Fitting a nanobody to a strand of a transhydrogenase alpha subunit-like protein

A stretch of strand poses a double chemical problem for a binder. Its backbone carries polar groups that need hydrogen-bond partners once water is pushed aside, while its side chains, some greasy and some polar, each call for a different kind of neighbour. Here the strand belongs to an NAD/NADP transhydrogenase alpha subunit-like protein from Azospirillum, possibly represented by a single domain, and the binder is a 124-residue nanobody. All structures and binding outcomes below come from computation rather than experiment.

Target sequence: MKTFILSDDAMGRPSAVLPAPTTTFTIVLSPGQAKMAPVPTGARVVLFSASAPFWARIGETAAVPTADVLDGNGPEANPVARALEGASLIGLAAASACAVSLSFYR

Starting nanobody: QVQLQESGGGLVQAGESLRLSCAASGGTFSSYAMGWFRQAPGKEREFVASITPSGDTFYAMDFVKGRFTISRDNSKNTLYLQMNSLKPEDTAVYYCAATRSLILDNLPSGYDYWGQGTQVTVSS

The predicted pose of the binder on its target:
Amino acid sequence: MKTFILSDDAMGRPSAVLPAPTTTFTIVLSPGQAKMAPVPTGARVVLFSASAPFWARIGETAAVPTADVLDGNGPEANPVARALEGASLIGLAAASACAVSLSFYR
Amino acid sequence: QVQLQESGGGLVQAGESLRLSCAASGGTFSSYAMGWFRQAPGKEREFVASITPSGDTFYAMDFVKGRFTISRDNSKNTLYLQMNSLKPEDTAVYYCAATRSLILDNLPSGYDYWGQGTQVTVSS
Repeated sequence: MKTFILSDDAMGRPSAVLPAPTTTFTIVLSPGQAKMAPVPTGARVVLFSASAPFWARIGETAAVPTADVLDGNGPEANPVARALEGASLIGLAAASACAVSLSFYR
Repeated sequence: QVQLQESGGGLVQAGESLRLSCAASGGTFSSYAMGWFRQAPGKEREFVASITPSGDTFYAMDFVKGRFTISRDNSKNTLYLQMNSLKPEDTAVYYCAATRSLILDNLPSGYDYWGQGTQVTVSS
């Protein structure tokens, strides 16, 4: 698992990019399916990439919302990067067929 | 390879509690993710809850959260479902399920092994 630190440029200075991940999970969701994916030991950051829109929650179940959620506990639509803060699971859900790539950094 | 047998079903009145058990044999229970599903008459089998080997839990959305608790005892090879504040709409056959996957799934296709089911009937 790579450390979440920007790669150096050709001059040895911090760049605008992360190194390529070496710890990736792919989670395949059918329409309306929800899953909880495991977080690998030592991971502190997760990056998301997906083939279609999805909903996520760190450390909790996710669902495709069908009503307003105003209790402050709503799922995030299409998050890009999140600190895991000790979470052991990531909740994922999608309304249509979706493959979600999870890239983990320490 | 793993065989599952549910128990603890029965007839109860609304507002009462019931604890289901699922005994596992013929495999290494501690290596399986486990789940509970239910099927009411004329309906599709629906997800209730699941639990990883290490005890992380996944519950069906809101209608069971806070009333139902999934747990496991790896030393007794037993999965549990504690059901509190039961309602007539909870009337169903409850199924125990198992998979070697580390991913908890809300669909029956995510589980490889199934018990025979136990009937829970909640009268008003």

Residues are numbered sequentially along each chain, not by an antibody scheme. The site centres on target Gly32 to Met36, with Ile27, Pro38 and Leu89 nearby in strands, and Ser30, Pro31, Thr61 and Ser88 in loops.

In the starting model, the binder's CDR3 loop follows the central strand. Its Leu104 and Asn106 form backbone-to-backbone hydrogen bonds with target Met36 and Ala34, respectively, and its Ile103, Asp105 and Leu107 meet neighbouring side chains. From CDR2, Phe58 rests against target Ala34, Met36 and Thr61, while Asp56 reaches target Ser88 and Leu89. Every substitution is made in the binder, and each variant is compared with the reference, meaning the best design up to that point.

Variant 1. Changing leucine 107 to tyrosine in CDR3 leaves the nanobody a stronger binder in the prediction. Leucine touches only target Gln33. Tyrosine keeps that contact, extends to target Ser30 and hydrogen-bonds to the backbone of Pro31, while binder Leu102 gains a contact with target Pro38. A ring tipped with a hydroxyl probably suits this spot because it offers both a broad surface and a polar group able to reach the loop. Tyr107 enters the reference.

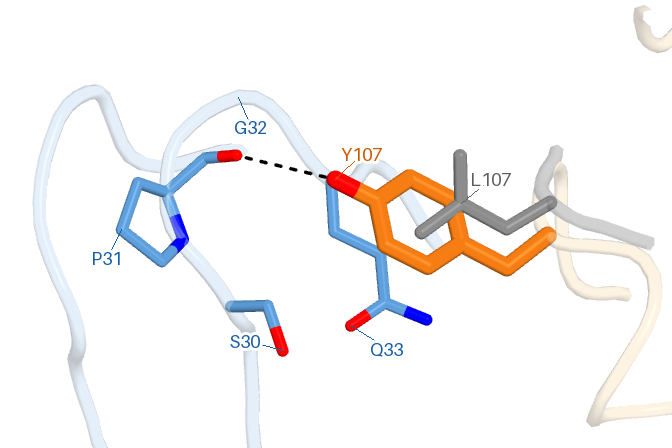
Leucine 107 to tyrosine beside target Ser30, Pro31, Gly32 and Gln33, with the old side chain in gray, the new one in orange and target residues in blue. Only one of the repeated predictions is pictured each time, with dashes for its possible hydrogen bonds; the discussion ignores those that don't recur across predictions.

Variant 2. With aspartate 105 changed to glycine in CDR3, the nanobody is predicted to bind far more weakly than the reference. Aspartate hydrogen-bonds to target Gln33 and lies against Lys35, where its negative charge should be welcome. The glycine variant cannot be placed reliably on the target. Removing the side chain forfeits those interactions and may also loosen the backbone between binder residues 104 and 106, both of which pair with the strand. Asp105 stays.

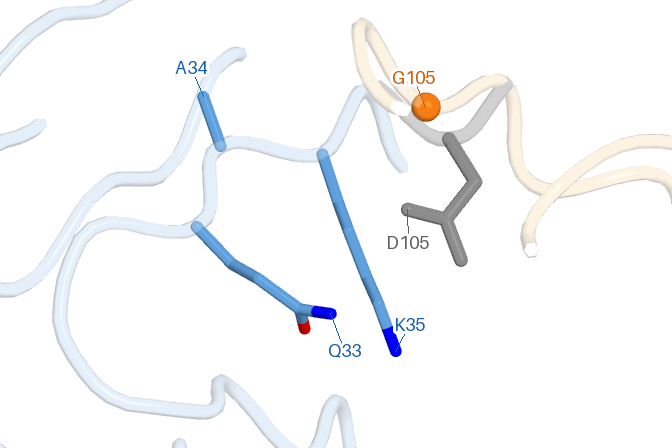
Aspartate 105 to glycine, with target Gln33, Ala34 and Lys35.

Variant 3. Where phenylalanine 58 to glycine, leucine 104 to lysine and tyrosine 107 to tryptophan are combined, predicted affinity falls steeply. No dependable complex emerges, so only the old contacts can guide us. Glycine removes the ring that covers target Ala34, Met36 and Thr61, lysine brings a charge to the greasy Met36, and tryptophan lacks the hydroxyl that could reach Pro31. Any of these might be costly, and none is carried forward.

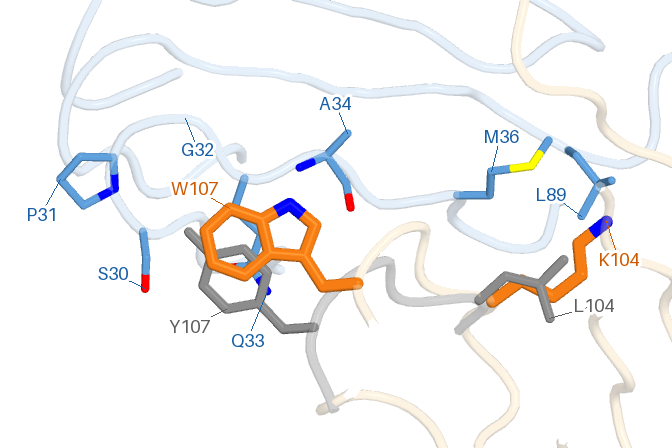
Tyrosine 107 to tryptophan and leucine 104 to lysine, with target Ser30 to Ala34, Met36 and Leu89.

Variant 4. Changing isoleucine 103 to valine in CDR3 leaves an about equally good binder, as modelled. The shorter side chain still meets target Lys35 but no longer reaches Ile27. Light contacts from binder Asn106 to target Gln33 and from binder Tyr107 to target Ser30 also disappear. These apparently contribute little, and a smaller branched hydrocarbon seems sufficient here. With no clear gain, the reference keeps Ile103.

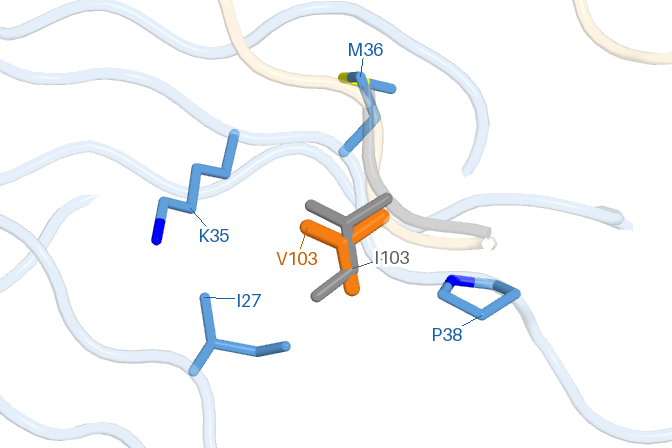
Isoleucine 103 to valine, with target Ile27, Lys35, Met36 and Pro38.

Variant 5. With tyrosine 59 changed to histidine in CDR2, the nanobody is expected to bind about as strongly as the reference. Each ring only grazes target Thr61, so the exchange has little interface to disturb or improve. The reference is unchanged.

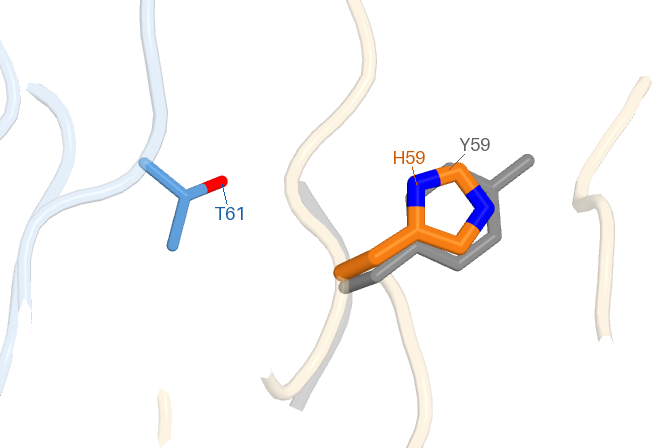
Tyrosine 59 to histidine, with target Thr61.

Variant 6. Where phenylalanine 58 becomes valine in CDR2, computed affinity drops sharply. Valine still touches target Met36 and Thr61, but the contact with Ala34 is gone. Both side chains are hydrophobic, so the likelier problem is shape: valine is short and branches close to the backbone, and it seems unable to span the distance to Ala34. The substitution is dropped.

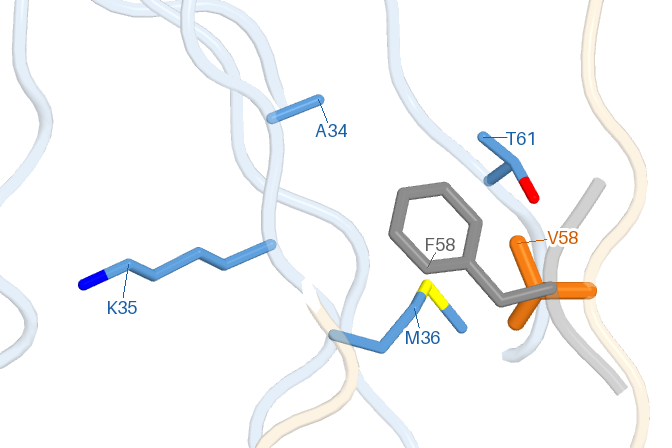
Phenylalanine 58 to valine, with target Ala34, Lys35, Met36 and Thr61.

Variant 7. Combining aspartate 56 to proline, tyrosine 59 to histidine and aspartate 105 to valine gives a much weaker predicted binder. Its position on the target is uncertain. His59 makes little difference alone, which directs suspicion to the aspartates. Proline cannot reproduce the side-chain hydrogen bond to target Ser88 and constrains CDR2, while valine cannot reproduce the one to target Gln33. The latter loss echoes variant 2, although this combination cannot apportion blame. The reference stands.

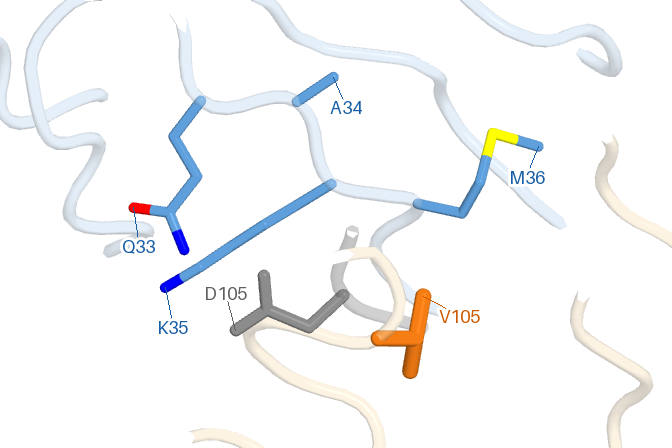
Aspartate 105 to valine, with the variant superposed on the earlier design's pose beside target Gln33, Ala34, Lys35 and Met36.

Variant 8. With alanine 33 to valine, phenylalanine 58 to glutamine and tyrosine 59 to methionine, the nanobody is predicted to bind more strongly than the reference. Binder position 33, in CDR1, has no lasting contact with the target before or after, and Met59 brushes target Thr61 much as tyrosine does. The visible change is at position 58. Glutamine gives up Thr61, stays against target Met36 and replaces the ring's contact with Ala34 by a hydrogen bond to that residue's backbone. This fits the idea that reach matters more here than greasiness, but no variant isolates Gln58, so the credit belongs to the set. All three substitutions enter the reference.

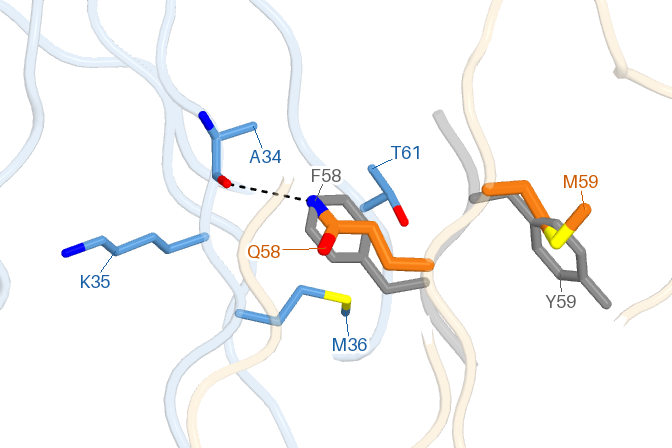
Phenylalanine 58 to glutamine and tyrosine 59 to methionine, with target Ala34, Lys35, Met36 and Thr61.

Variant 9. Where threonine 52 becomes leucine in CDR2, modelled affinity falls a long way. Threonine only skims target Leu89, and leucine settles against it, an apparently attractive hydrophobic pairing. However, binder Gln58 loses target Met36, and binder Leu102 loses target Pro38. The larger branched side chain may win its local contact by shifting the rest of the interface. Thr52 stays.

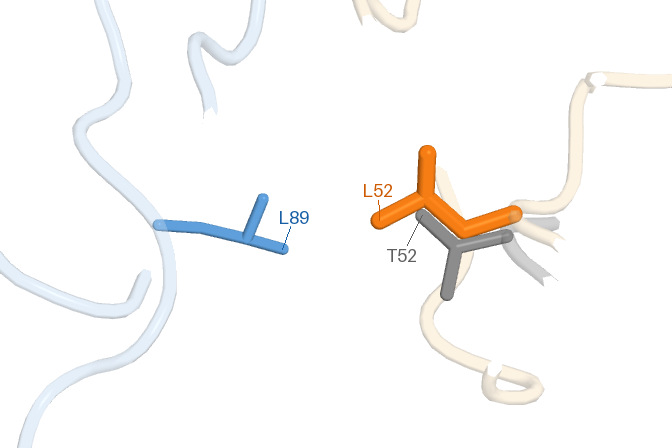
Threonine 52 to leucine, with target Leu89.

Variant 10. Changing asparagine 106 to arginine in CDR3 leaves a far weaker binder by prediction. Asparagine sits against target Ala34 and hydrogen-bonds to its backbone through both main chain and side chain. With arginine, the model finds no trustworthy arrangement of the two proteins. A long, positive side chain probably cannot fit where a short amide tucks in beside the strand. The reference keeps Asn106.

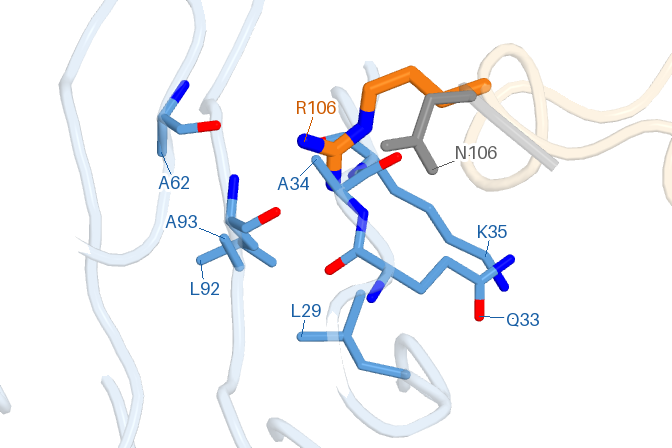
Asparagine 106 to arginine, with the variant overlaid on the earlier design's pose among target residues including Gln33, Ala34, Lys35 and Ala62.

Variant 11. With asparagine 106 changed to lysine, the nanobody is again computed to bind far more weakly than the reference, and no reliable complex forms in the model. Lysine is slimmer than arginine, yet it is still long and positive, and it has no side-chain oxygen to accept a hydrogen bond from the backbone of target Ala34. Size, charge and hydrogen bonding all remain possible explanations. Lysine is not retained.

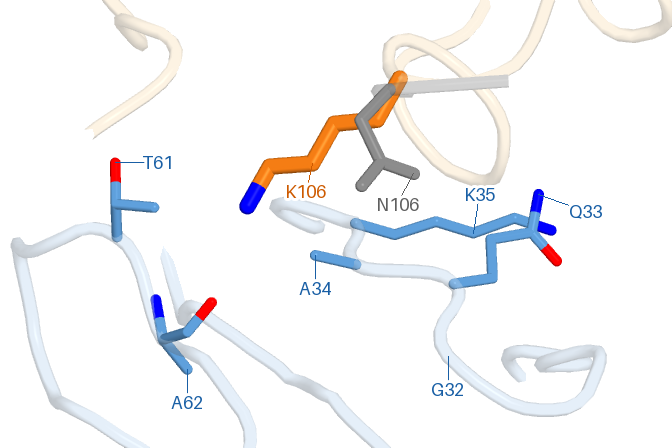
Asparagine 106 to lysine, with the variant overlaid on the earlier design's pose near target Gly32 to Lys35, Thr61 and Ala62.

Variant 12. Where threonine 52 becomes methionine, predicted affinity is roughly preserved. Like leucine, methionine lies against target Leu89, and binder Leu102 again loses target Pro38, so that loss alone is unlikely to explain variant 9. This time binder Gln58 keeps its contact with target Met36. An unbranched, flexible chain may adapt to the space more easily than leucine, though it brings no net benefit. Thr52 remains.

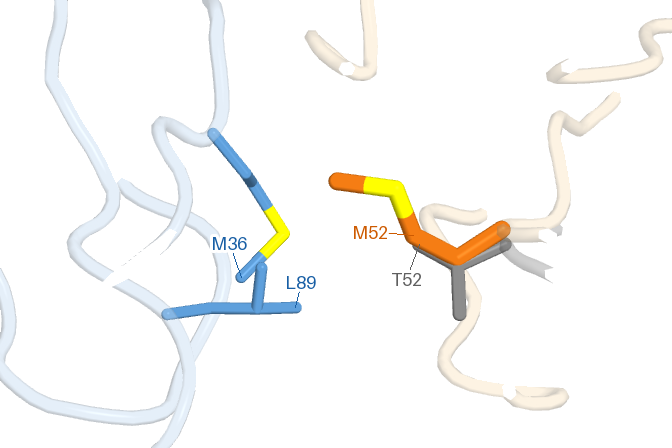
Threonine 52 to methionine, with target Met36 and Leu89.

Variant 13. Changing asparagine 106 to histidine is predicted to leave a much weaker binder. The model again fails to settle on a binding geometry. Histidine can form hydrogen bonds and is often uncharged, so positive charge is probably not the whole difficulty at this position. Its ring may be too bulky, or present its polar atoms at an unsuitable angle to target Ala34. The reference is unchanged.

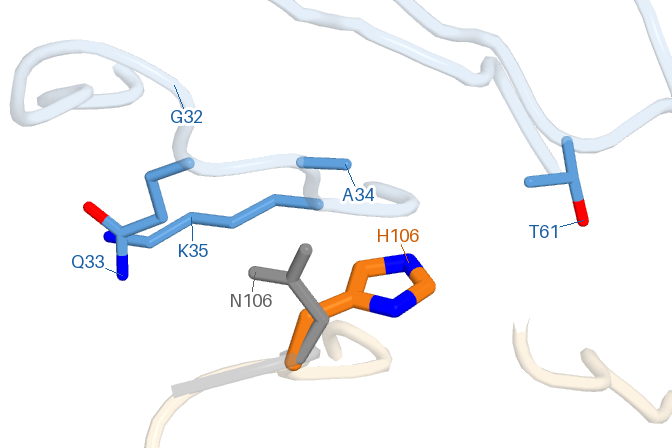
Asparagine 106 to histidine, with the variant superposed on the earlier design's pose beside target Gly32 to Lys35 and Thr61.

Variant 14. With threonine 52 to isoleucine, threonine 57 to tyrosine and leucine 104 to isoleucine, the nanobody is expected to bind far more weakly than the reference. Ile104 preserves both the backbone pairing and the side-chain contact with target Met36, and Ile52 stays at the fringe of target Leu89. In CDR2, Tyr57 trades threonine's faint contacts with target Met36 and Thr61 for firmer ones with Ser88 and Leu89. Binder Asp56 loses those same partners, binder Gln58 loses Met36, and binder Met59 gains Thr61. Crowding in CDR2 is plausible, but the contacts do not identify a cause. None of the substitutions is kept.

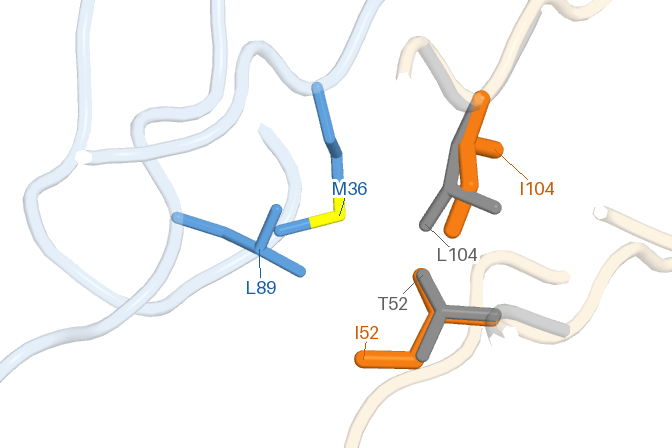
Leucine 104 to isoleucine and threonine 52 to isoleucine, with target Met36 and Leu89.

Variant 15. Where threonine 52 to leucine, aspartate 56 to alanine and aspartate 105 to glutamate are made together, computed affinity drops steeply. No credible placement is found. Alanine removes the group that hydrogen-bonds to target Ser88, and glutamate keeps the charge near target Gln33 and Lys35 but holds it farther out. Because Leu52 is already very costly alone, this result says little about either of the other substitutions. The reference stands.

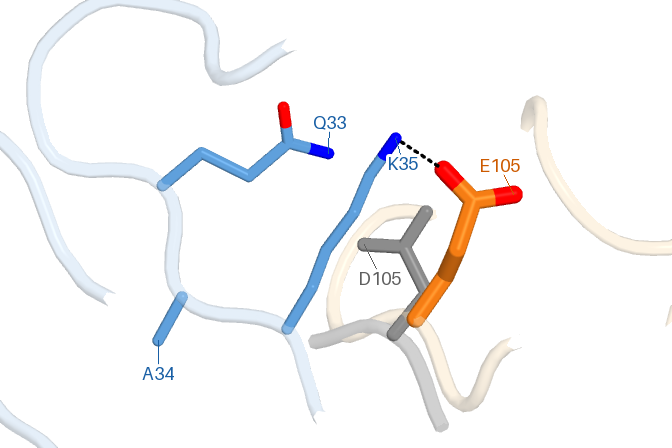
Aspartate 105 to glutamate, with target Gln33, Ala34 and Lys35.

Variant 16. Changing tyrosine 107 to asparagine leaves a weaker binder in the model. In this reference, tyrosine lies along target Gly32 and Gln33 and hydrogen-bonds to the backbone of Pro31. Asparagine retains only Gln33, much like the original leucine. Since one of these shorter residues is polar and the other greasy, tyrosine's advantage likely comes from its length and ring surface as well as its hydroxyl. Tyr107 stays.

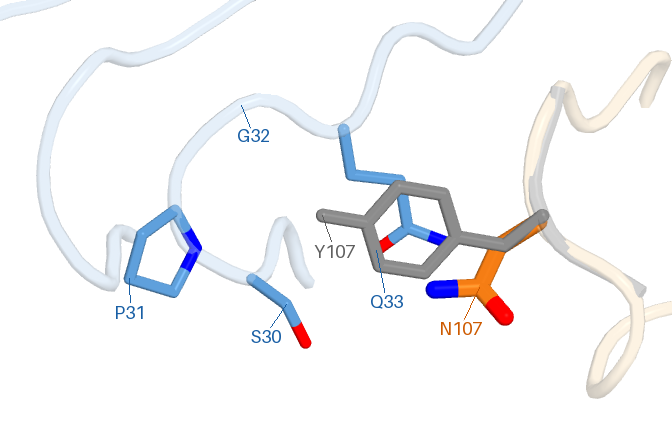
Tyrosine 107 to asparagine, with target Ser30, Pro31, Gly32 and Gln33.

Variant 17. With asparagine 106 changed to aspartate, the nanobody is predicted to bind about as strongly as the reference. Aspartate keeps the main-chain and side-chain hydrogen bonds to target Ala34, still rests against it, and also touches Gln33. The two residues have nearly the same shape, and each offers an oxygen at the same distance from the backbone. Set beside arginine, lysine and histidine, this suggests that the position needs a compact hydrogen-bond acceptor. The reference keeps Asn106.

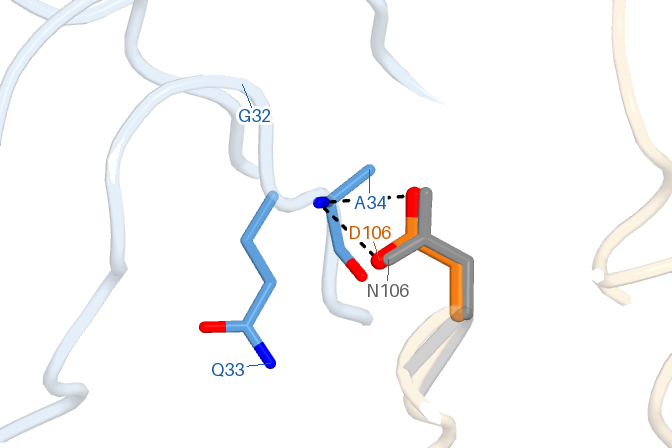
Asparagine 106 to aspartate, with target Gly32, Gln33 and Ala34.

Variant 18. Where isoleucine 103 to phenylalanine, leucine 104 to histidine and asparagine 106 to isoleucine are combined, predicted affinity falls sharply. The complex cannot be modelled with confidence. The substitutions put a larger ring where isoleucine meets target Lys35, a polar ring where leucine meets Met36, and a hydrocarbon where asparagine bonds to Ala34. Losing the acceptor at 106 would fit the earlier results, but the effects cannot be separated. None is adopted.

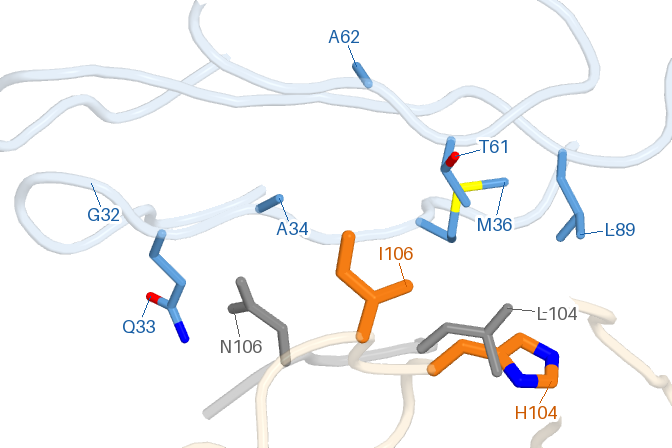
Asparagine 106 to isoleucine and leucine 104 to histidine, with target residues including Gln33, Ala34, Met36, Thr61 and Leu89.

Variant 19. Changing threonine 57 to glycine in CDR2 leaves a stronger predicted binder. Threonine only brushes target Met36 and Thr61, and glycine has just a faint contact with Leu89. The larger change is at binder Met59, which now lies against target Lys35, Met36 and Thr61. Meanwhile binder Asp56 lets go of target Ser88 and Leu89, and binder Gln58 leaves Met36. Those losses also occur in variant 14, so they alone do not decide the outcome. Glycine's small size and backbone freedom probably allow CDR2 to resettle with methionine against the strand. Gly57 is carried forward.

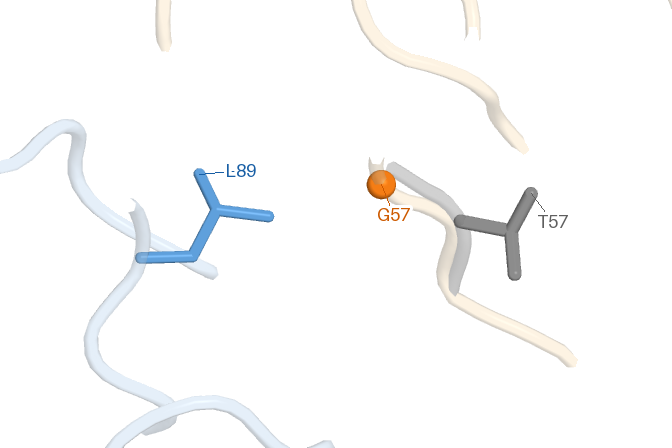
Threonine 57 to glycine near target Leu89, with the previous binder superposed on the new pose.

Variant 19 is the best design overall. It carries alanine 33 to valine, threonine 57 to glycine, phenylalanine 58 to glutamine, tyrosine 59 to methionine and leucine 107 to tyrosine. It is predicted to bind far better than the starting nanobody, and its interface is modelled with confidence.

Final nanobody: QVQLQESGGGLVQAGESLRLSCAASGGTFSSYVMGWFRQAPGKEREFVASITPSGDGQMAMDFVKGRFTISRDNSKNTLYLQMNSLKPEDTAVYYCAATRSLILDNYPSGYDYWGQGTQVTVSS

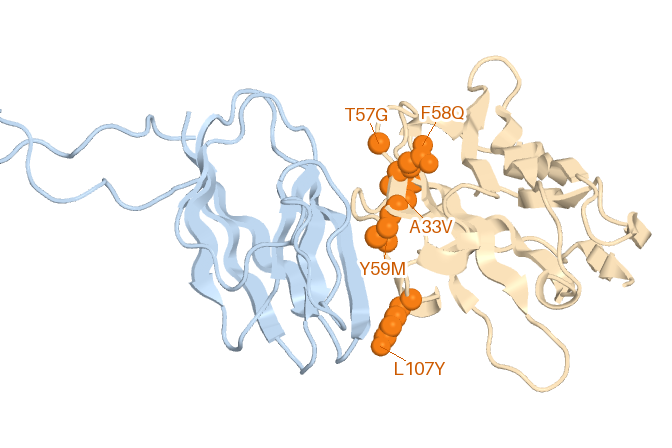
The whole final complex, with the target in pale blue, the binder in pale orange and the side chains that differ from the start as orange spheres.

For this target, the predictions favor a CDR3 that pairs its backbone with the strand, binder 104 to target Met36 and binder 106 to target Ala34. Position 106 should be a compact acceptor, asparagine or aspartate, avoiding arginine, lysine and histidine. At 105 they favor keeping aspartate beside target Gln33 and Lys35, and at 107 a tyrosine long enough to reach the backbone of target Pro31. Aliphatic side chains complete this stretch: Leu102 on target Pro38, isoleucine or valine at 103 on Lys35, and Leu104 on Met36, though the last is never varied alone.

In CDR2, the predictions favor glycine at 57 with a flexible, hydrophobic Met59, which in the final model covers target Ala34, Lys35, Met36 and Thr61. Gln58 arrives as part of a favorable set but is no longer a main contact, and the hydrogen bond from binder Asp56 to target Ser88 appears dispensable. Threonine or methionine serves at 52, facing target Leu89. Leucine at 52 and valine at 58 are best avoided, as each carries a large predicted cost in the design where it is tested alone.